# A nanobody against a winged helix-turn-helix regulator

The surface this nanobody covers is mostly helix and loop, with nonpolar side chains bordered by acidic ones. It belongs to a winged helix-turn-helix transcriptional regulator from Pseudomonadota. Every structure and binding outcome here comes from computation, not from experiment.

Target sequence: MQKNAHRAVELLKCLSNEYRLMLICTLAGGELSVGELNQCMPFLSQSALSQHLAVLRDAGLVNTQRQSQSIVYYLSDSPGLELVEKLNQIYSDAAETE

Starting nanobody: QVQLQESGGGLVQAGGSLRLSCAVSGSTPRIIQMGWYRQAPGKQREFVASIFAGFIIEYRDSVKGRFTISRDNAKNTVYLQMNSLKPEDTAVYYCNAIQKKRSGRDGIPQYWGQGTQVTVSS

The predicted pose of the binder on its target:
């Protein structure tokens, strides 16, 4: 069984959601709590946002750290950010030509 | 110094159109998200539209199909085309930008414009 193919498929499944792509882009800028992430994405409820964060955490794309009464999220060392940045490059180049 | 400058607001009859522009000036930013918010008198600022990473677009439900956000990355400018305007769209419209830092994790640089008034009369 090819471990790398399985890992790639699981990563792609996790990234097949536009809100999870947004979360990775946002967390590239630093550690943020759910409340702070919700300020960046006010169109989601905190419960919906937490569910997406759980998917990312379970897939190893984000980590958490307890800070006092809050949990902050940050990107793990994974290929997830590189993939999202590549997608941005591809589609931003197309949008710029329009 | 980084600044967001909105333009294109004004007075328009119901059913009319306006196009708002928001330009980033002062630096060579790595913008990961730009968006529009609005605030009517006595109300909280509310989300209108955003464009993430150049391709992920989100709208407030009440403006879907009427408003279109777009981005010109060469000019570091985002636009909001507002069609079929209604009196309830009357508000000050604010541009917002989120910039990715090149290093460090000390939080996300976030910028707001001063706003542009949109008034829709019946």
């Amino acid at each position: 069984m090819q471990k790398n193919a399985h890992r790639a498929v699981e990563l792609l499944k996790c990234l097949s959601n536009e809100y999870r792509l947004m979360l990775i882009c946002t967390l590239a800028g630093g550690e943020l709590s759910v409340g702070e992430l919700n300020q960046c994405m006010p169109f989601l409820s905190q419960s919906a946002l937490s569910q997406h964060l759980a998917v990312l955490r379970d897939a190893g794309l984000v980590n958490t750290q307890r800070q006092s009464q809050s949990i902050v999220y940050y990107l793990s060392d994974s290929p997830g950010l590189e993939l999202v940045e590549k997608l941005n490059q591809i589609y931003s180049d197309a949008a710029e030509t329009e | 110094q980084v600044q967001l400058q909105e333009s294109g607001g004004g007075l328009v009859q119901a059913g009319g159109s306006l196009r708002l522009s928001c330009a980033v000036s002062g630096s060579t930013p790595r913008i990961i998200q730009m968006g529009w918010y609005r605030q009517a008198p006595g109300k909280q600022r509310e989300f209108v539209a955003s464009i993430f990473a150049g391709f992920i677009i989100e709208y407030r439900d009440s403006v879907k199909g009427r408003f279109t956000i777009s981005r010109d990355n060469a000019k570091n400018t985002v636009y909001l085309q507002m069609n079929s305007l209604k009196p309830e769209d009357t508000a000050v419209y604010y541009c917002n930008a989120i910039q990715k830092k090149r290093s460090g994790r000390d939080g996300i640089p976030q910028y707001w414009g001063q706003g542009t008034q949109v008034t829709v009369s019946s």

Numbering runs sequentially along each chain, without an antibody scheme. Each variant is built from and compared with the parent, the best design so far. Changes are always in the binder.

## CDR2 and the nonpolar patch

At the start, the binder's CDR2 loop lies across the target's Leu21, Met22 and Phe43, while framework residues Tyr37 and Phe47 rest on target Pro42.

Against the parent, serine 50 to aspartate likely loses on binding. The serine only grazes target Phe43, and the variant has no reliable pose from which to read contacts. A carboxylate may be costly to bury beside that ring.

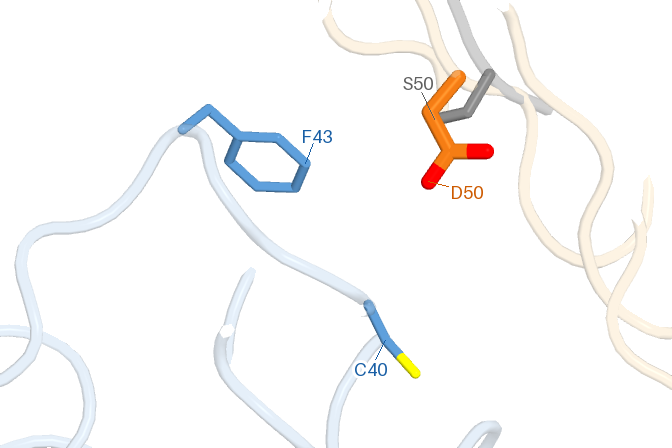
Serine 50 to aspartate near target Cys40 and Phe43, with the old side chain gray, the new one orange and target residues blue. Throughout, dashed lines are the polar contacts of just the one model drawn; the discussion ignores those that don't recur across predictions.

With isoleucine 56 to phenylalanine, lysine 100 to histidine and proline 109 to aspartate, predicted affinity rises sharply. Phe56 keeps target Leu21 and Met22 and trades Glu18 for Cys25, nonpolar company that suits a ring. In CDR3, Lys100 touched target Ala28, whereas His100 hydrogen-bonds to the Thr26 backbone and lies against Gly29, Gly30 and Leu32. Position 109 has no lasting contact either way. The pose also shifts, so no single change can take the credit. This variant becomes the parent.

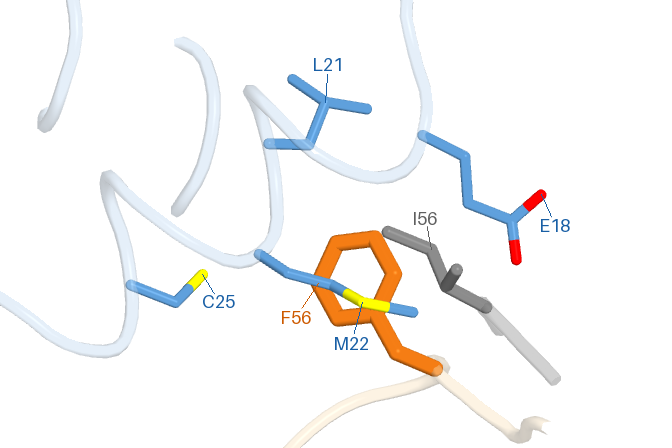
Isoleucine 56 to phenylalanine, with target Glu18, Leu21, Met22 and Cys25.

## CDR1 and CDR3 around the target's Thr26, Glu31 and Cys40

Isoleucine 32 to tryptophan with glycine 107 to lysine is predicted to reduce affinity greatly. Ile32 sits against target Thr26 and Cys40, but the tryptophan finds no stable partner. Lys107, like the glycine, only brushes target Leu32 and Glu36. The pose moves and binder Phe52 leaves target Met41 and Phe43, suggesting that the added bulk is hard to fit.

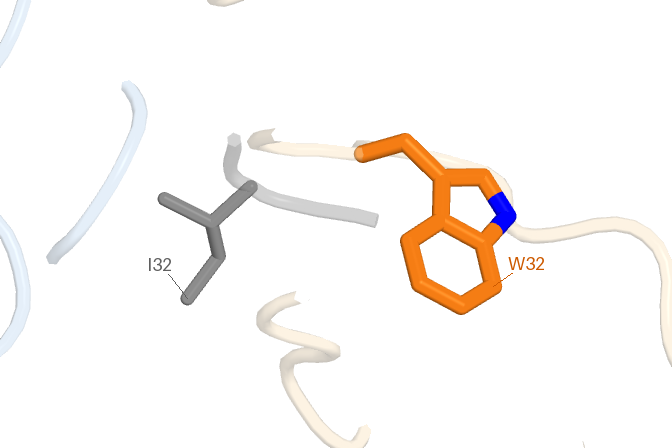
Isoleucine 32 to tryptophan, with the old binder laid onto the new pose and no target residue close enough to draw.

The arginine 105 to glycine variant should bind about as well as the parent. The arginine skims target Gln67, and the glycine skims Gly30 and Glu31. The long side chain seems to contribute little in this parent, which is retained.

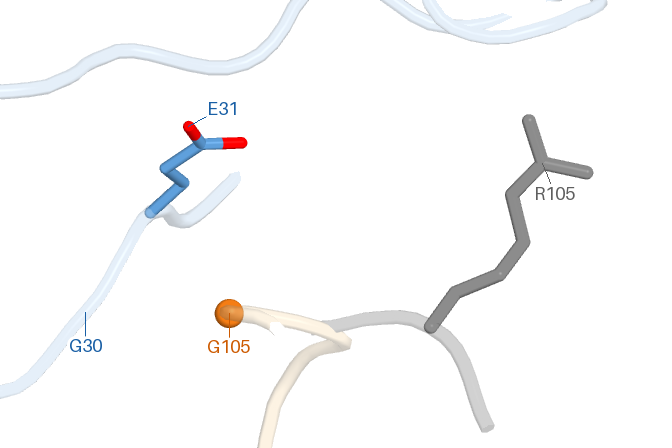
Arginine 105 to glycine near target Gly30 and Glu31, with the old binder laid onto the new pose.

## CDR2 along the helix bearing Met22

Together, phenylalanine 52 to valine, glutamate 58 to threonine and arginine 105 to isoleucine likely weaken binding. Phe52 spans target Met22, Met41 and Phe43, while valine reaches only Met22. Thr58 removes a charge clash with target Glu18 but gives up Tyr19, and Ile105 makes no lasting contact. Lost aromatic coverage is a plausible cause, though it is not isolated.

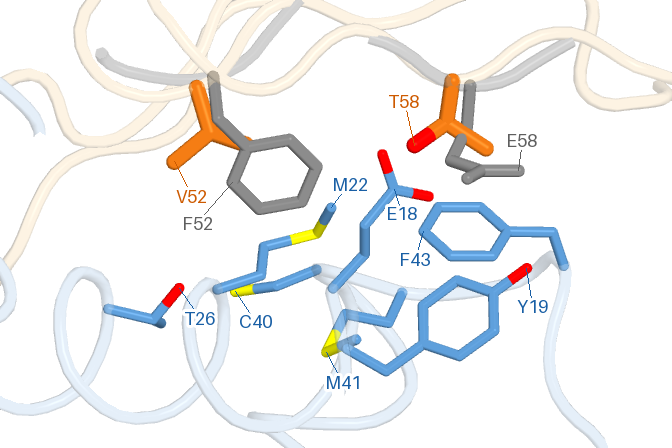
Phenylalanine 52 to valine and glutamate 58 to threonine, with target Tyr19, Met22, Met41 and Phe43 among the residues drawn.

When phenylalanine 56 goes to tyrosine, predicted affinity holds. The ring keeps target Leu21 and Met22 but loses Cys25, and binder Asn73 picks up target Glu96. The hydroxyl appears tolerated without being useful, and the parent stays.

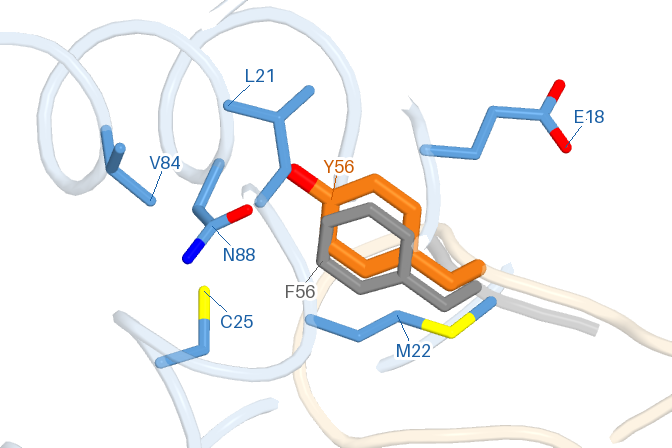
Phenylalanine 56 to tyrosine, with nearby target residues including Leu21, Met22 and Cys25.

## The target's Leu32, Glu36 and Cys40

Isoleucine 32 to valine with isoleucine 108 to valine is predicted to lower affinity. Val32 still meets target Thr26 and Cys40. Val108 retains target Leu32 but falls short of Glu36 and Gln39, which the isoleucine reaches. Each change removes just one carbon, and the contacts point to position 108 as the likelier cost.

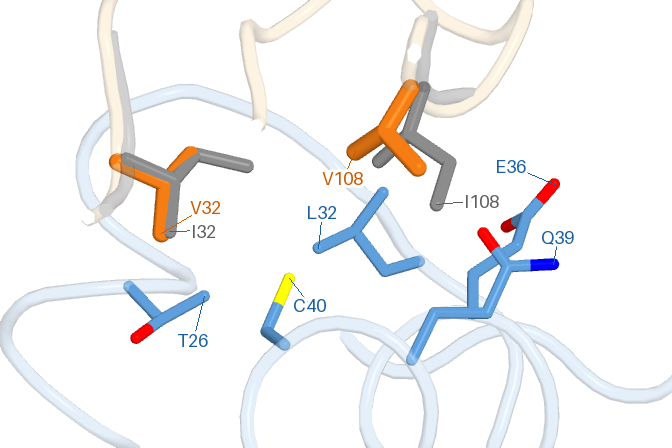
Isoleucines 32 and 108 to valine, with target Thr26, Leu32, Glu36, Gln39 and Cys40.

The glycine 107 to proline variant should bind far less tightly than the parent. Proline presses on target Leu32 and Glu36, which glycine hardly touches, but binder His100 moves its hydrogen bond from the target's Thr26 backbone to Gly29. Proline restricts the backbone and has no amide hydrogen, so it may distort CDR3 despite the added contact.

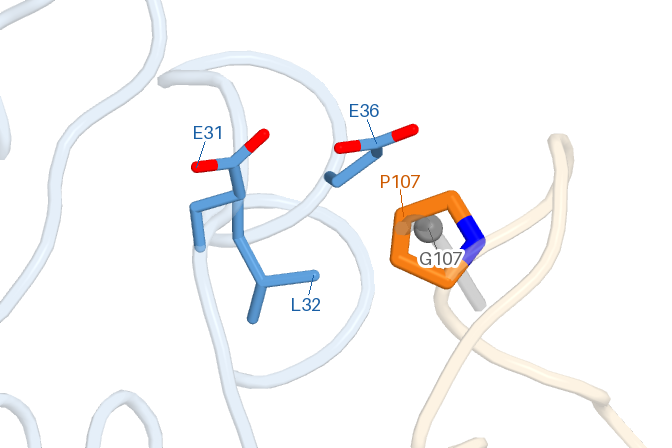
Glycine 107 to proline, with target Glu31, Leu32 and Glu36.

Against the parent, isoleucine 32 to tryptophan alone likely loses. Contact with target Thr26 and Cys40 again disappears at this position, and binder Phe52 slides from target Met41 and Phe43 to Cys25 and Thr26. The indole seems too large here. The milder predicted loss suggests that Lys107 added a penalty in the earlier pair.

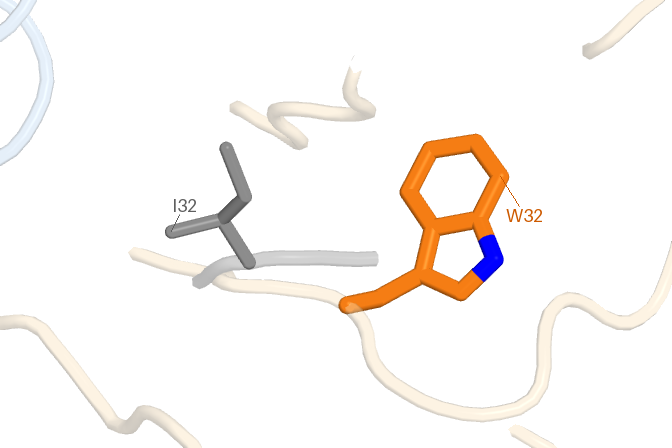
Isoleucine 32 to tryptophan, with the old binder overlaid on the new pose and no target residue within drawing range.

## The margins of the interface

With isoleucine 57 to threonine and glycine 107 to serine, predicted affinity falls. Position 57 exchanges a faint touch on target Glu18 for one on Met22, and Ser107 stays as marginal as glycine. The contacts do not explain the result, although a need for glycine's backbone freedom would fit all three replacements at 107.

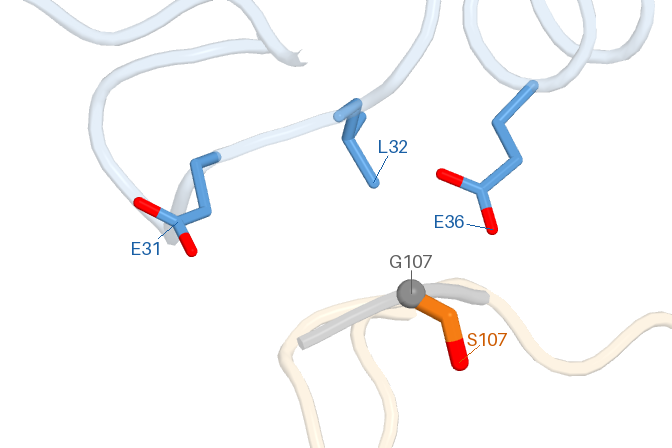
Glycine 107 to serine, with target Glu31, Leu32 and Glu36.

Threonine 28 to leucine is predicted to enhance affinity. Neither side chain holds a contact with the target, and binder Phe55 and Phe56 even lose target Leu87 and Cys25, respectively. An indirect effect on CDR1 is possible, but the contacts offer no explanation. Leu28 is carried into the new parent.

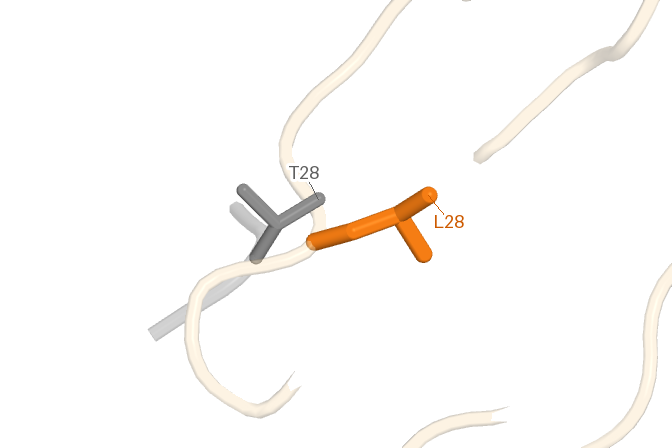
Threonine 28 to leucine, with no target residue near enough to draw.

## From the target's Glu18 and Phe43 to Glu31

The variant with serine 50 to lysine and phenylalanine 56 to tyrosine should bind less tightly than the parent. Lys50 reaches target Pro42, where serine only grazed Phe43. Tyr56 hydrogen-bonds to target Glu18 but leaves Leu21, and binder Glu58 stops resting on Tyr19. Tyrosine alone was neutral in the previous parent, so suspicion falls on lysine. As with aspartate, a charge at 50 may suit this nonpolar patch poorly.

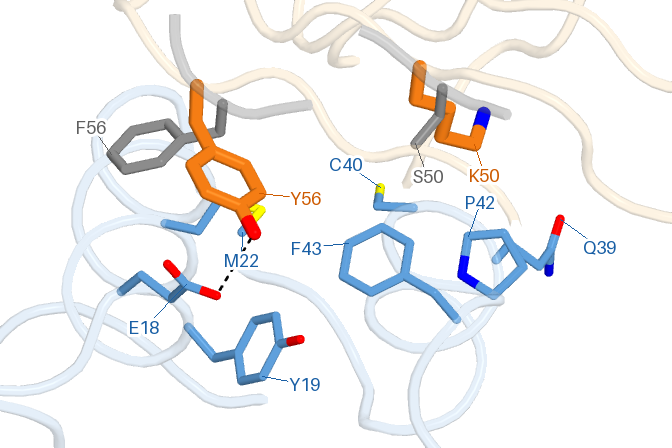
Serine 50 to lysine and phenylalanine 56 to tyrosine, with target Glu18, Met22, Pro42 and Phe43 among the residues drawn.

Glutamate 58 to leucine, aspartate 106 to glutamate and isoleucine 108 to threonine together likely lose by a wide margin. Leu58 escapes repulsion from target Glu18 and meets Met22, but forfeits packing and a hydrogen bond with Tyr19. Glu106 still places a negative charge beside target Glu31. Thr108 hydrogen-bonds to target Gln39 but loses Glu36, while binder Gln33 and Gln110 lose their hydrogen bonds to Cys40 and Gln39. The damage may well be shared.

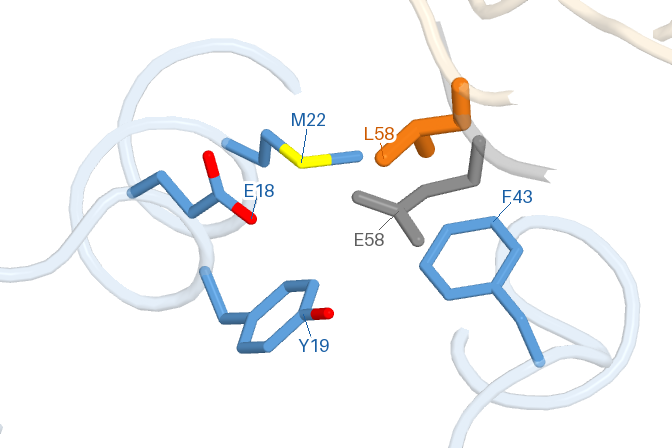
Glutamate 58 to leucine, with target Glu18, Tyr19, Met22 and Phe43.

When glutamine 33 and aspartate 106 both become valine, predicted affinity rises. Val33 replaces a hydrogen bond to the target's Cys40 backbone with nonpolar contact on the same residue. Val106 keeps touching target Glu31, now without a like charge, and adds Gln67. Relief of repulsion is a reasonable inference, though either change could contribute. Both pass into the new parent.

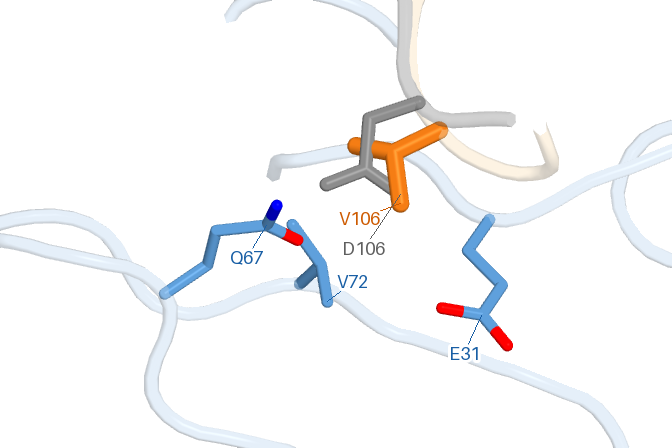
Aspartate 106 to valine, with target Glu31, Gln67 and Val72.

## CDR3 between the target's Thr26 and Gln39

Histidine 100 to tyrosine with glutamine 110 to glutamate is predicted to preserve affinity. Tyr100 keeps the hydrogen bond to the target's Thr26 backbone and still covers Gly29 and Gly30, trading Leu32 for packing on Thr26. Glu110, like the glutamine, hydrogen-bonds to target Gln39. Both seem to do their predecessors' jobs, and the parent is unchanged.

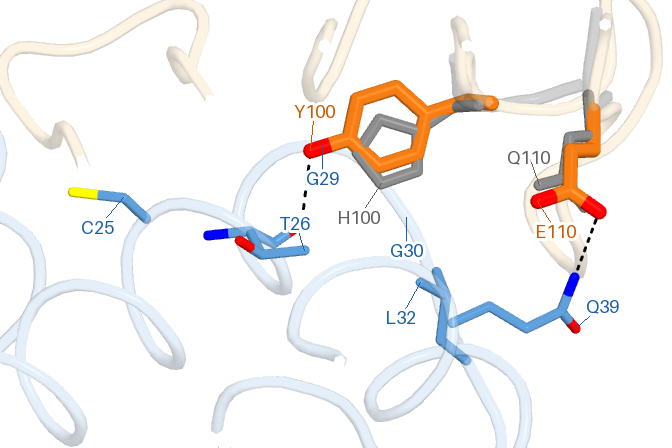
Histidine 100 to tyrosine and glutamine 110 to glutamate, with target Thr26, Gly29, Gly30 and Gln39 among the residues drawn.

The variant with isoleucine 98 to valine and isoleucine 108 to histidine should bind much less tightly. Val98 keeps target Cys40 but loses Gln39. His108 retains target Leu32 and Glu36 and swaps packing on Gln39 for a hydrogen bond, while binder Arg30 loses its bond to the Gly29 backbone. As with Thr108, a polar contact apparently fails to repay lost packing.

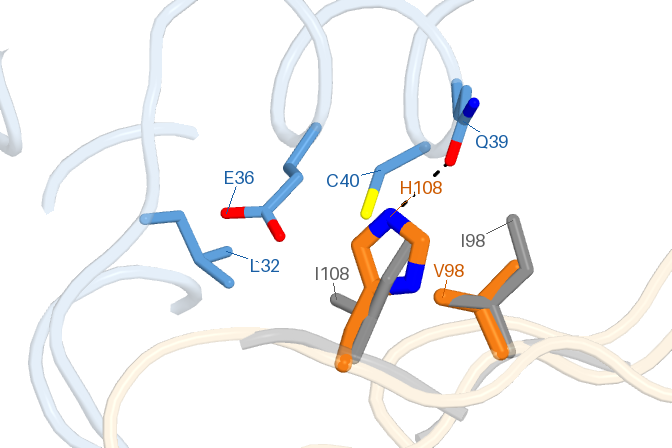
Isoleucine 98 to valine and isoleucine 108 to histidine, with target Leu32, Glu36, Gln39 and Cys40.

Against the parent, valine 106 to alanine likely ties. Alanine still touches target Glu31 but no longer reaches Gln67. That contact thus seems dispensable, consistent with charge mattering more than size here. The parent keeps its valine.

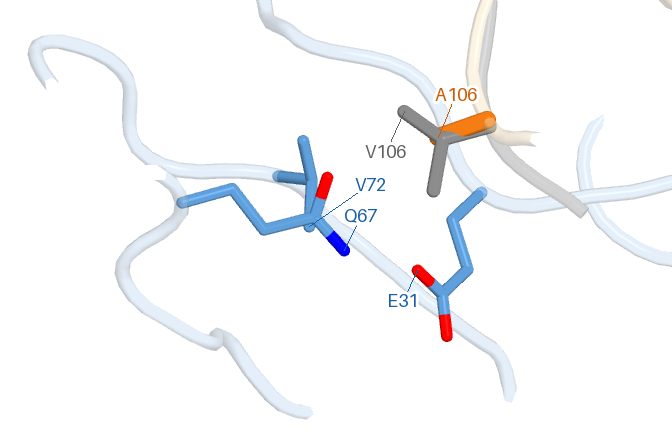
Valine 106 to alanine, with target Glu31, Gln67 and Val72.

With phenylalanine 56 to isoleucine, histidine 100 to tyrosine and isoleucine 108 to leucine, predicted affinity falls. Ile56 holds target Leu21 and Met22 but loses Cys25. Tyr100 hydrogen-bonds to the target backbone at Gly29 as well as Thr26, and Leu108 keeps Leu32 and Glu36 but misses Gln39. Since Tyr100 was tolerated earlier, the lost ring at 56 or the altered branching at 108 is the likelier cause.

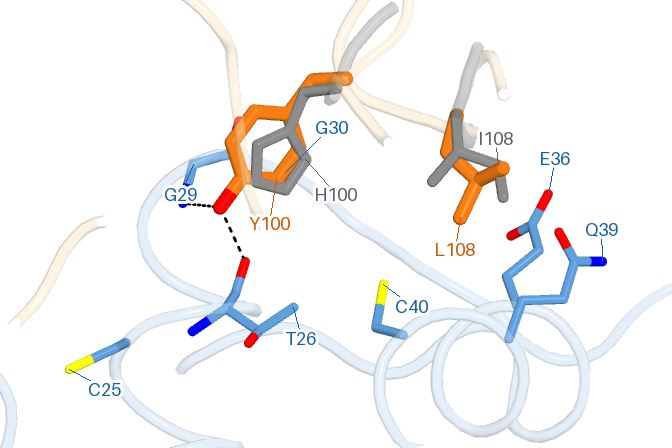
Histidine 100 to tyrosine and isoleucine 108 to leucine, with target Thr26, Gly29, Glu36 and Gln39 among the residues drawn.

## What the target wants from a binder

The best design overall carries Leu28, Val33, Phe56, His100, Val106 and Asp109. It has a confidently modelled interface and is predicted to bind far better than the start.

Final nanobody: QVQLQESGGGLVQAGGSLRLSCAVSGSLPRIIVMGWYRQAPGKQREFVASIFAGFFIEYRDSVKGRFTISRDNAKNTVYLQMNSLKPEDTAVYYCNAIQHKRSGRVGIDQYWGQGTQVTVSS

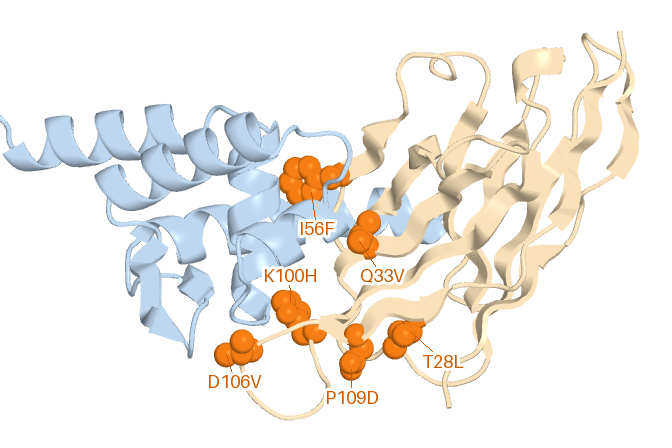
The whole final complex, with the target pale blue, the binder pale orange and side chains that differ from the start as orange spheres.

The predictions favor aromatic coverage of the nonpolar patch: binder Phe52 across target Met22, Met41 and Phe43, and phenylalanine or tyrosine at 56 over Leu21 and Met22. Binder Tyr37 and Phe47 on target Pro42, and Phe55 on Leu87, Asn88 and Tyr91, extend this surface, though none was varied.

Around target Cys40 and Gln39, they favor branched aliphatic side chains, namely binder Ile32, Val33, Ile98 and Ile108. Every variant replacing Ile108 fares worse, although each includes other changes. Position 100 suits a ring that can hydrogen-bond to the target's Thr26 backbone, and 106 suits a small uncharged residue beside target Glu31. Binder Gly107 makes a backbone hydrogen bond to that glutamate in the final model, and Arg105 forms a salt bridge with it, despite seeming dispensable earlier. Leu28 helps for reasons the contacts leave open.

The predictions disfavor charge at binder position 50, tryptophan at 32, an acid at 106 and replacement of Gly107. Removing a like charge is not always enough, since both variants that replace binder Glu58 lose its contact with target Tyr19 and are predicted to bind less well.